# Side-chain swaps in a minibinder against an antibiotic biosynthesis monooxygenase

The target is an antibiotic biosynthesis monooxygenase from Alphaproteobacteria, or possibly one domain of it.

Target sequence: MSDSTTLEDISPYLVLGQADDGGQPIVETARVLHDLIVTFPPHGHYSVRTVEDECGPAVHCAFERKIDADRLAAAVGAIEIARYESYRSERAFYLDDKVVRNIRRTLERRRSVAN

The site combines a largely nonpolar helical surface with a neighboring strand and loops. The binder is a mostly helical protein of 77 residues.

Starting binder sequence: SIEEELAEISEEELLEIIEELEEEFGEEISIFMELLEELKNSGIKFKAPSSFSAEDEGSQVEILLSLIYDQIRRKRQ

In silico complex, binder last:
Amino acid sequence: MSDSTTLEDISPYLVLGQADDGGQPIVETARVLHDLIVTFPPHGHYSVRTVEDECGPAVHCAFERKIDADRLAAAVGAIEIARYESYRSERAFYLDDKVVRNIRRTLERRRSVAN
Amino acid sequence: SIEEELAEISEEELLEIIEELEEEFGEEISIFMELLEELKNSGIKFKAPSSFSAEDEGSQVEILLSLIYDQIRRKRQ
């Protein structure tokens, strides 16, 4: 039953979450992360694993495609940046007015069609 | 900037934007927002990536939802 295939061979892009403060069990956090990921499913292969590393329990989210990893990192990164509240400039690289206008236009178009 | 525009919007308007997105994307957005709340409450810490890519509209919607959720949380504090 030797598995010679590694995450590096299939899903080389990692998003790393580290347990802190002795919160809920890391397995439950991994389940929440998995459910989050499948809500807007990645296009490539992915896995969510709990691991024990030198810093304690962690969750490794591995993705085949860099864009899928970047999507998760952006979503959880925005949560972390907002928690600090003092780094407004860091938020500027998330979205711009063009993206917001495109979303608003899309919603208005769908509302018009659904009448 | 989008953060400045979202900060100026009332909680009621932010919730309306979420409802409009839910009409377009169905229940997925409600599930996504609930799971983000659970993740926040878990205490897990993520390392910020060195760069973000927001060129895909799907990624931009997810980022927008995270920012809206964050503004709602700040207004309730």
């Amino acid at each position: 039953m030797s598995d010679s295939t590694t995450l590096e061979d299939i899903s080389p892009y990692l998003v790393l979450g580290q347990a802190d403060d002795g919160g809920q069990p890391i397995v439950e956090t991994a389940r929440v992360l998995h459910d989050l990921i499948v809500t807007f499913p990645p296009h490539g292969h992915y896995s969510v694993r709990t691991v024990e590393d030198e810093c304690g329990p962690a969750v490794h989210c591995a993705f085949e495609r860099k864009i899928d990893a970047d999507r998760l990192a952006a979503a959880v990164g925005a949560i972390e940046i907002a928690r600090y509240e003092s780094y407004r400039s860091e938020r500027a690289f998330y979205l711009d007015d063009k993206v917001v206008r495109n979303i608003r236009r899309t919603l208005e178009r769908r509302r018009s069609v659904a009448n | 900037s989008i953060e400045e525009e979202l900060a100026e919007i009332s909680e009621e308007e932010l919730l309306e934007i979420i409802e409009e997105l839910e009409e377009e994307f169905g229940e997925e957005i409600s599930i996504f927002m609930e799971l983000l709340e659970e993740l926040k409450n878990s205490g897990i810490k993520f390392k910020a990536p060195s760069s973000f890519s927001a060129e895909d509209e799907g990624s931009q919607v997810e980022i927008l939802l995270s920012l809206i959720y964050d503004q709602i949380r700040r207004k309730r504090q």

At the start, binder helix 3 lies along target V32, L33, L36 and F40, and a short binder strand pairs with target Q18. Binder helix 4 meets target R71, A74, A75 and L95. All structures and binding changes here are computed predictions, not laboratory observations.

## 1. L39I

The L39I variant's predicted grip on the target is far tighter than the starting design's. In binder helix 3, leucine touches target V32 and L33. Isoleucine keeps both and adds target L36.

The binder also shifts, gaining a backbone hydrogen bond from its K47 to target L16, while its I2 leaves the target. Branching closer to the backbone may fit this nonpolar patch better, though the extra strand pairing could matter as much. L39I becomes the current lead.

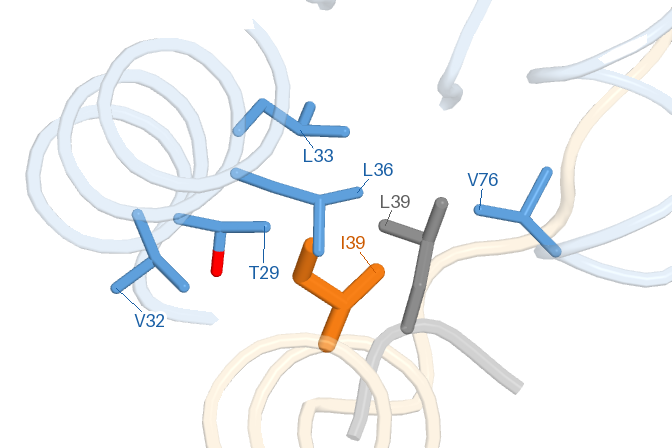
L39I beside target V32, L33 and L36, with the old side chain in gray, the new one in orange and target residues in blue. The close-ups each come from a single predicted structure, whose polar contacts are dashed; the text goes by what most predictions agree on, which may be fewer bonds.

## 2. R74E

With R74E, the complex is predicted to form about as readily as with the current lead. Neither arginine nor glutamate at this helix 4 position makes lasting contact with the target, which probably explains why reversing the charge matters little. A hydrogen bond from binder Q71 to the backbone of target P41 disappears at no evident cost. The swap is not kept.

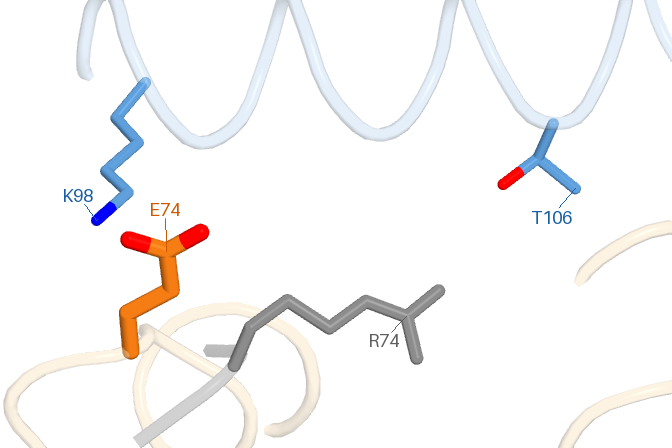
R74E, shown with target K98 and T106.

## 3. I63E

The model says I63E greatly weakens the interface. Binder I63, in helix 4, rests against target R71, A74 and A75. Glutamate finds no stable partner, even though target R71 carries the opposite charge.

The binder moves, and its S66 loses a hydrogen bond to target R71. A carboxylate is costly to remove from water, and the alanine surface likely offers little in return. I63 stays.

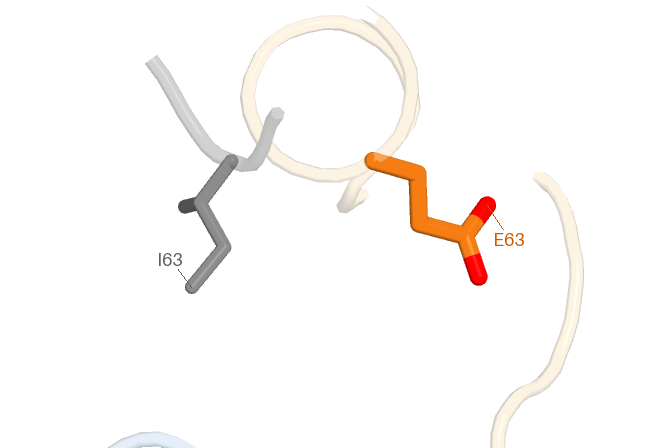
I63E, with the old binder overlaid on the new pose and no target residue near enough to draw.

## 4. I63V

As for I63V, this binder is expected to hold the target much as the current lead does. Valine reaches the same target R71, A74 and A75, although the pose adjusts and binder Q71 loses contact with target F40 and P41.

Read alongside I63E, this suggests that nonpolar character matters more here than one extra carbon. The current lead is unchanged.

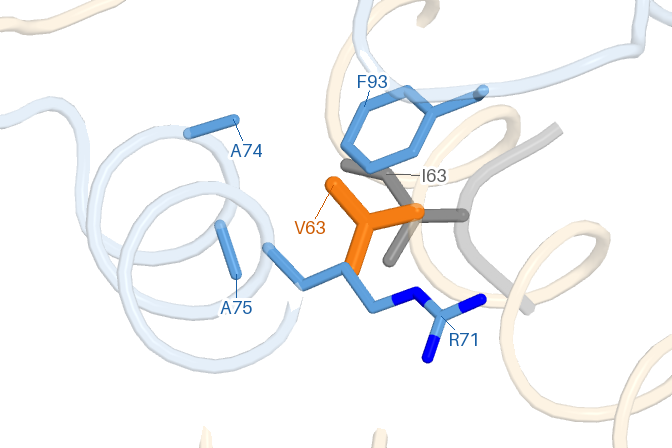
I63V near target R71, A74, A75 and F93, with the old binder overlaid on the new pose.

## 5. E13D

The E13D variant's modelled grip is about the same as the current lead's. Binder E13, in helix 2, touches target L107, and the shorter aspartate preserves both that contact and the negative charge. Elsewhere, a salt bridge between binder D70 and target R65 is lost without apparent penalty. E13 is retained.

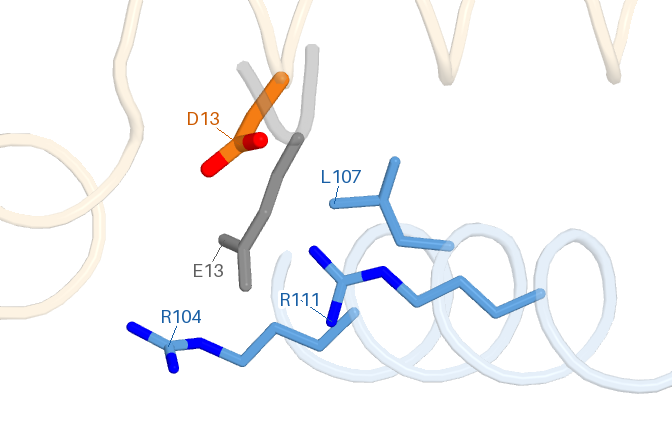
E13D, shown with target R104, L107 and R111.

## 6. E62R

After E62R, the complex is predicted to form far less readily. Glutamate in binder helix 4 touches target L95. Arginine instead lies against target F40 and brings its positive charge close to target R71.

Repulsion between the two arginines is a plausible cause. The binder also shifts, losing contacts made by its Y69, D70 and Q71. The swap is dropped.

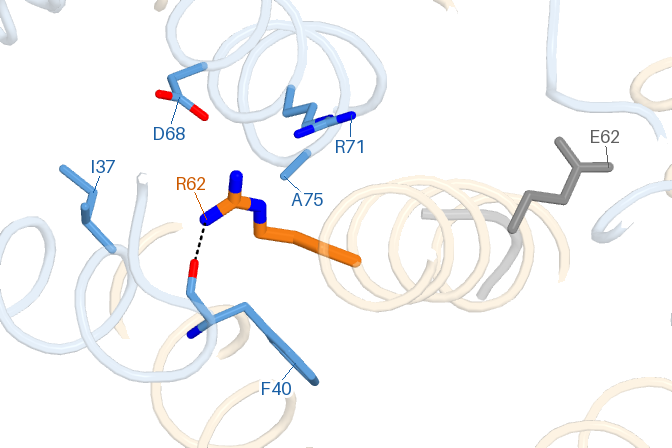
E62R near target F40, D68, R71 and A75, with the old binder overlaid on the new pose.

## 7. I44F and E62R

According to the model, I44F with E62R weakens the interface. In the loop before the binder strand, I44 nestles among target G17, Q18, Q24, I26 and T29. Phenylalanine keeps most of these, trading target Q24 for A19. Binder R62 gives up the glutamate's contact with target L95 and settles on no replacement.

The setback is smaller than with E62R alone, but the pose changes and I44F is not tested by itself, so its own value is uncertain. Neither swap is kept.

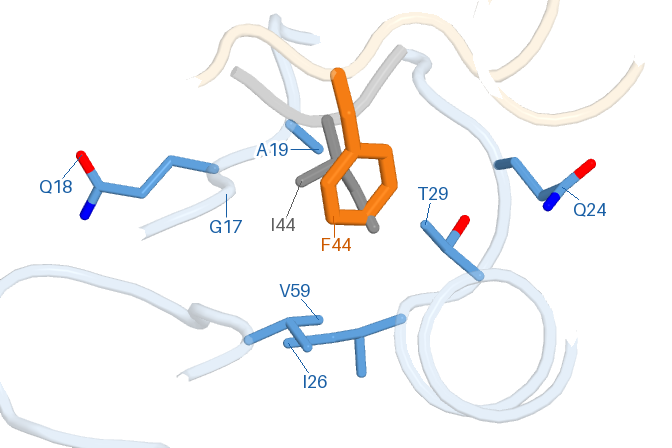
I44F among target G17, Q18, A19, I26 and T29, with the old binder overlaid on the new pose.

## 8. K47N

For K47N, the prediction is looser binding than the current lead's. Both residues make the backbone hydrogen bond from the binder strand to target L16, but only lysine also leans on target I81.

Lysine's long hydrocarbon stem probably supplies packing that the short, polar asparagine cannot. The pose shifts too, parting binder E62 from target L95. The swap is set aside.

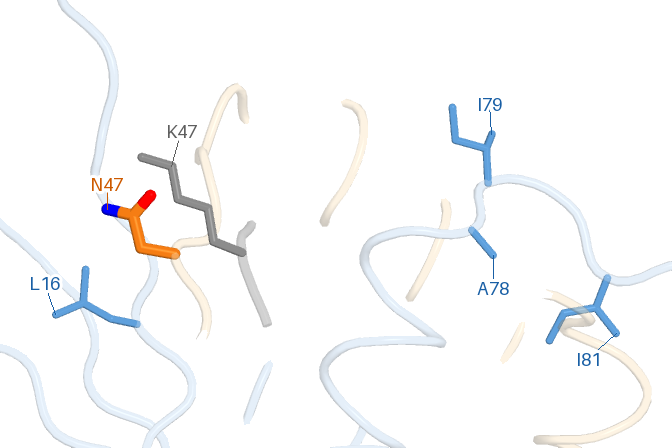
K47N, shown with target L16, A78, I79 and I81.

## 9. L35G

The L35G variant's computed grip is looser than before. Leucine in binder helix 3 covers target V32, D35 and L36, whereas glycine only grazes target V32 and L36. Binder I39 also slips from target L36 toward target V76.

Removing the side chain likely leaves a gap over this patch, and glycine may destabilize the helix as well. L35 stays.

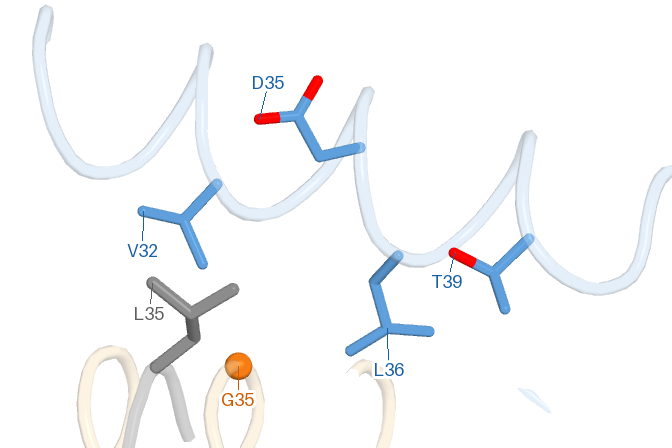
L35G opposite target V32, D35, L36 and T39.

## 10. K47Y

With K47Y, the complex is expected to form more readily. Tyrosine preserves the backbone hydrogen bond to target L16. Where lysine touches target I81, the new side chain reaches target Q18, I79 and I103.

Together with K47N, this suggests that the position rewards a broad packing surface. The accompanying shift may contribute, since binder E62 gains a salt bridge with target R71. The current lead now carries L39I and K47Y.

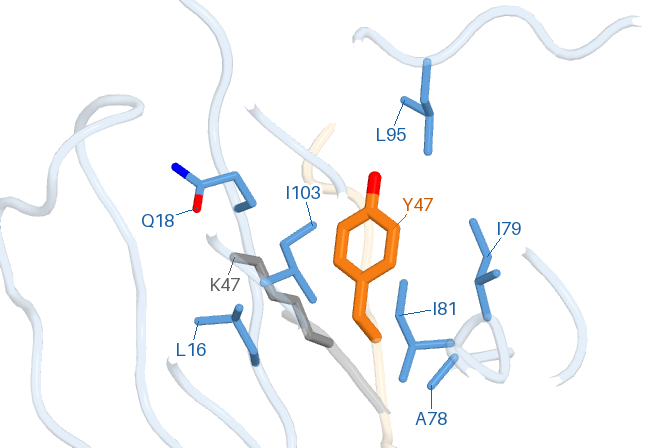
K47Y among target L16, Q18, I79, I81 and I103, with the old binder overlaid on the new pose.

## 11. E28N and E38R

The model says E28N with E38R leaves the interface about as strong as before. Both sit in binder helix 3. At position 28, asparagine keeps the contact with target T39 but loses target F40. At position 38, arginine still touches target V32 and adds a salt bridge to the target's own E28.

The loss and gain may cancel, or both may be minor. Neither swap is carried forward.

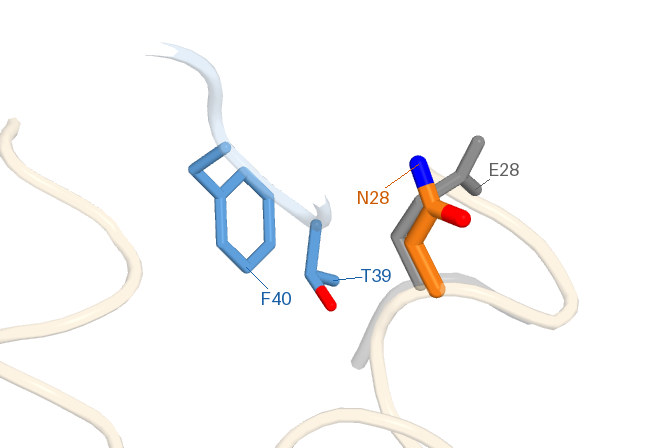
E28N, shown with target T39 and F40.

## 12. G58I and E62V

As for G58I with E62V, this binder is predicted to hold the target far more tightly. In helix 4, G58 has no persistent contact, while isoleucine reaches target F40 and R71. Valine at binder position 62 gives up the salt bridge to target R71, but still lies against target F40 and R71 and adds A75.

Target R71 now forms a salt bridge with binder D56 and a hydrogen bond with binder S59. Nonpolar side chains plausibly cover the phenyl ring and the arginine's stem while polar neighbors satisfy its charge. Neither swap can be credited alone, and both join the current lead.

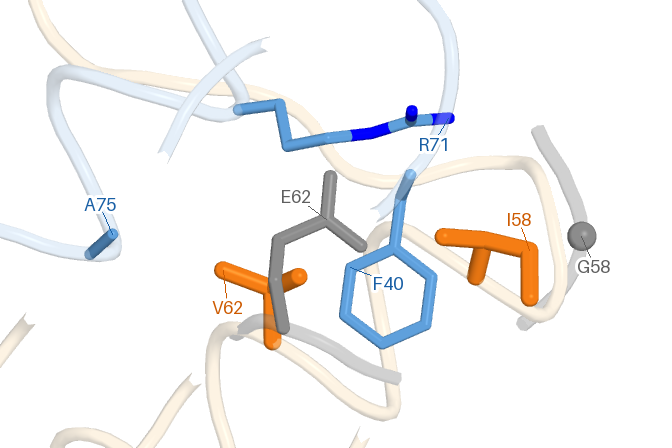
G58I and E62V beside target F40, R71 and A75.

## 13. I29F

The I29F variant's predicted grip is far looser than the current lead's. Isoleucine in binder helix 3 only brushes target F40, and phenylalanine makes fuller contact with it. Binder L36 gains target A75, while binder E28 loses target T39.

These small contact changes do not explain so large a decline. I29 stays.

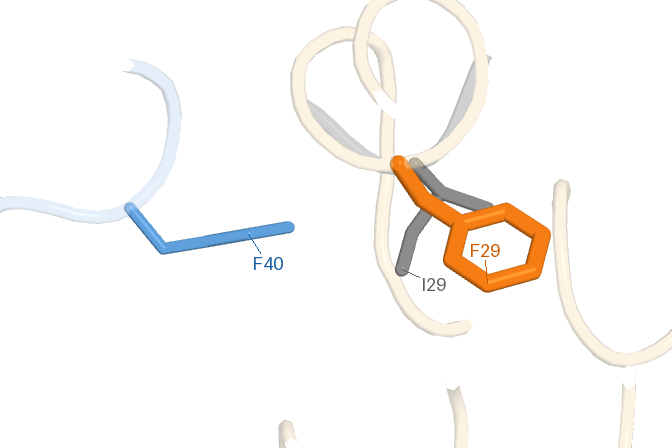
I29F, shown with target F40.

## 14. K45Q and S66V

After K45Q and S66V, the modelled complex forms far less readily. On the binder strand, glutamine keeps lysine's backbone hydrogen bond to target Q18 and adds contact with target I79. In helix 4, serine hydrogen-bonds to the backbone of target A74 and A75, whereas valine sits against target F93 and L95.

The binder shifts, breaking the salt bridge from its D56 to target R71. The missing serine hydroxyl is a reasonable suspect, but this pair does not isolate it. Both swaps are dropped.

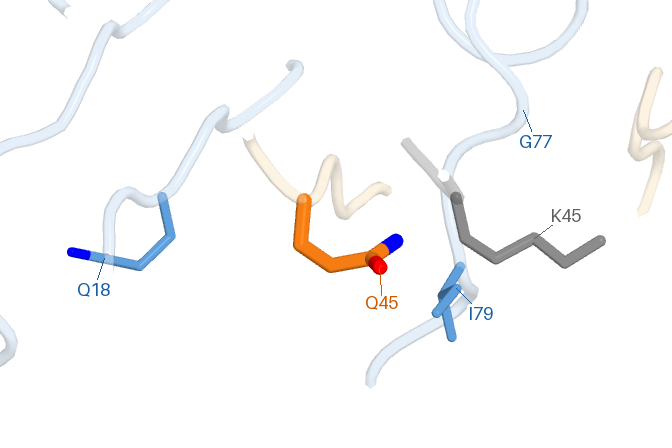
K45Q near target Q18, G77 and I79, with the old binder overlaid on the new pose.

## 15. L36P and I58V

The model has L36P with I58V greatly weakening the interface. In the current lead, binder L36 in helix 3 lightly touches target L36, A75 and V76, and binder I58 rests on target F40 and R71.

The variant cannot be placed reliably on the target, so there are no new contacts to interpret. Proline could disrupt the helix and valine could reduce packing, but this variant cannot separate the two. Neither is kept.

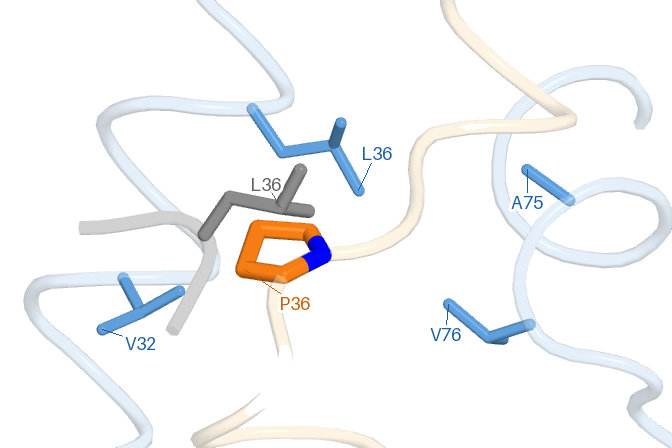
Binder L36P, shown with target V32, L36, A75 and V76.

## 16. L36P

For L36P alone, predicted binding is far looser than the current lead's. The binder's placement is again uncertain, so proline is enough to cause this without I58V.

Leucine's light contacts with target L36, A75 and V76 seem too modest to account for the result. More likely, proline distorts helix 3, since it lacks the backbone NH needed for helical hydrogen bonding. The binder keeps L36.

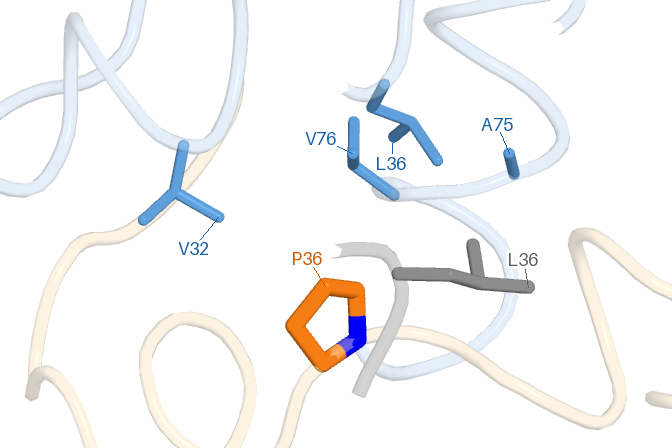
The binder's L36P swap near target V32, L36, A75 and V76.

## 17. I44V

The I44V variant's computed grip is essentially unchanged. Valine in the binder loop keeps target G17, Q18 and T29, loses target Q24 and I26, and picks up target A19.

Nearby, binder S42 and G43 gain backbone hydrogen bonds to target Q24 and D20, respectively, which may make up for the smaller side chain. The current lead keeps I44.

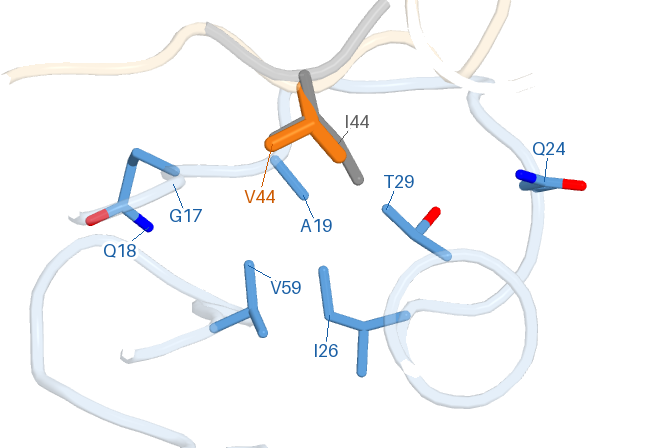
I44V among target G17, Q18, A19, Q24, I26 and T29.

## 18. S51Q and F52T

With S51Q and F52T, the complex is predicted to form about as readily as before. In the loop after the binder strand, S51 makes a backbone hydrogen bond to target E80, and F52 covers target D70, A73 and A74. Glutamine instead touches target A73, while threonine only skims target K66 and D70.

Binder S50 gains contact with target E80, so the loop seems able to redistribute its contacts. Neither swap is adopted.

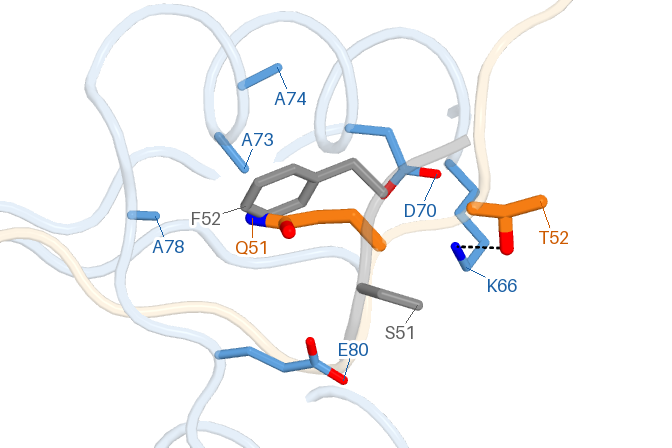
S51Q and F52T, shown with target K66, D70, A73, A74 and E80.

## 19. S66I

The model says S66I greatly weakens the interface. Isoleucine cannot make serine's hydrogen bonds to the backbone of target A74 and A75, and it ends up against target I103. As the binder shifts, its D56 loses the salt bridge to target R71 and its I58 leaves target F40.

The variant containing S66V shows these same losses, which suggests that a small hydrogen-bonding side chain helps seat helix 4. S66 stays.

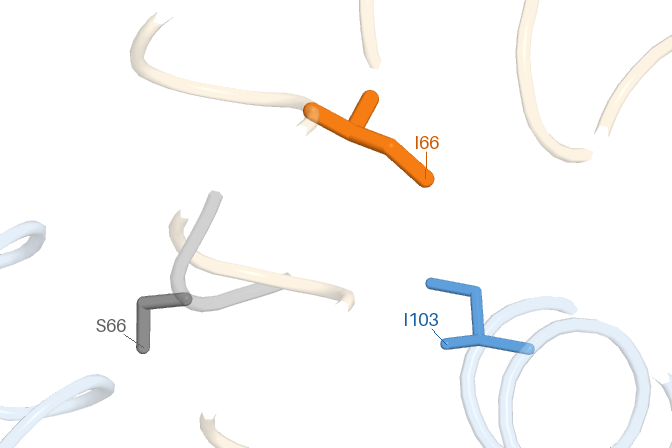
S66I near target I103, with the old binder overlaid on the new pose.

## The best design and what the target wants

The best design is variant 12, carrying L39I, K47Y, G58I and E62V. Its predicted binding is far stronger than the starting design's, and its interface is modelled with confidence.

Final binder sequence: SIEEELAEISEEELLEIIEELEEEFGEEISIFMELLEEIKNSGIKFYAPSSFSAEDEISQVVILLSLIYDQIRRKRQ

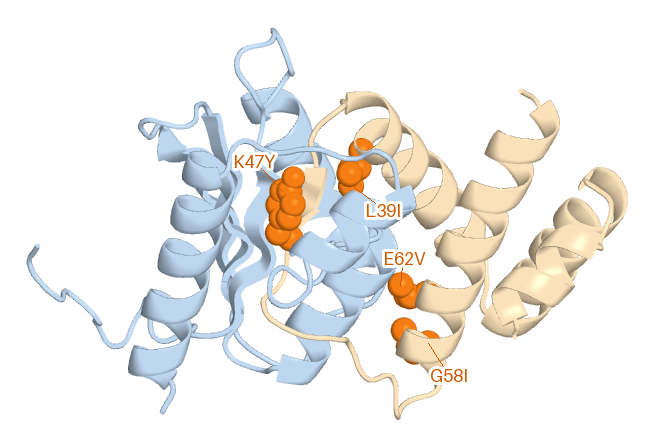
The whole final complex, with the target in pale blue, the binder in pale orange and side chains that differ from the start as orange spheres.

Along binder helix 3, the predictions favor aliphatic side chains over the patch formed by target V32, L33 and L36, with leucine at binder position 35 and isoleucine at 39. On the binder strand, they favor backbone pairing with target L16 and Q18, plus a broad side chain such as tyrosine at 47.

In binder helix 4, they favor isoleucine at 58 together with valine at 62, against target F40 and R71, with binder D56 and S59 as polar partners for that arginine. Binder position 63 suits isoleucine or valine, and 66 suits a serine that can hydrogen-bond to the target backbone. Binder positions 13, 28, 38, 51, 52 and 74 tolerate the swaps tried, and 44 accepts valine.

The predictions argue against giving the binder phenylalanine at 29, glycine at 35, proline at 36, asparagine at 47, arginine at 62, glutamate at 63 or a branched nonpolar side chain at 66.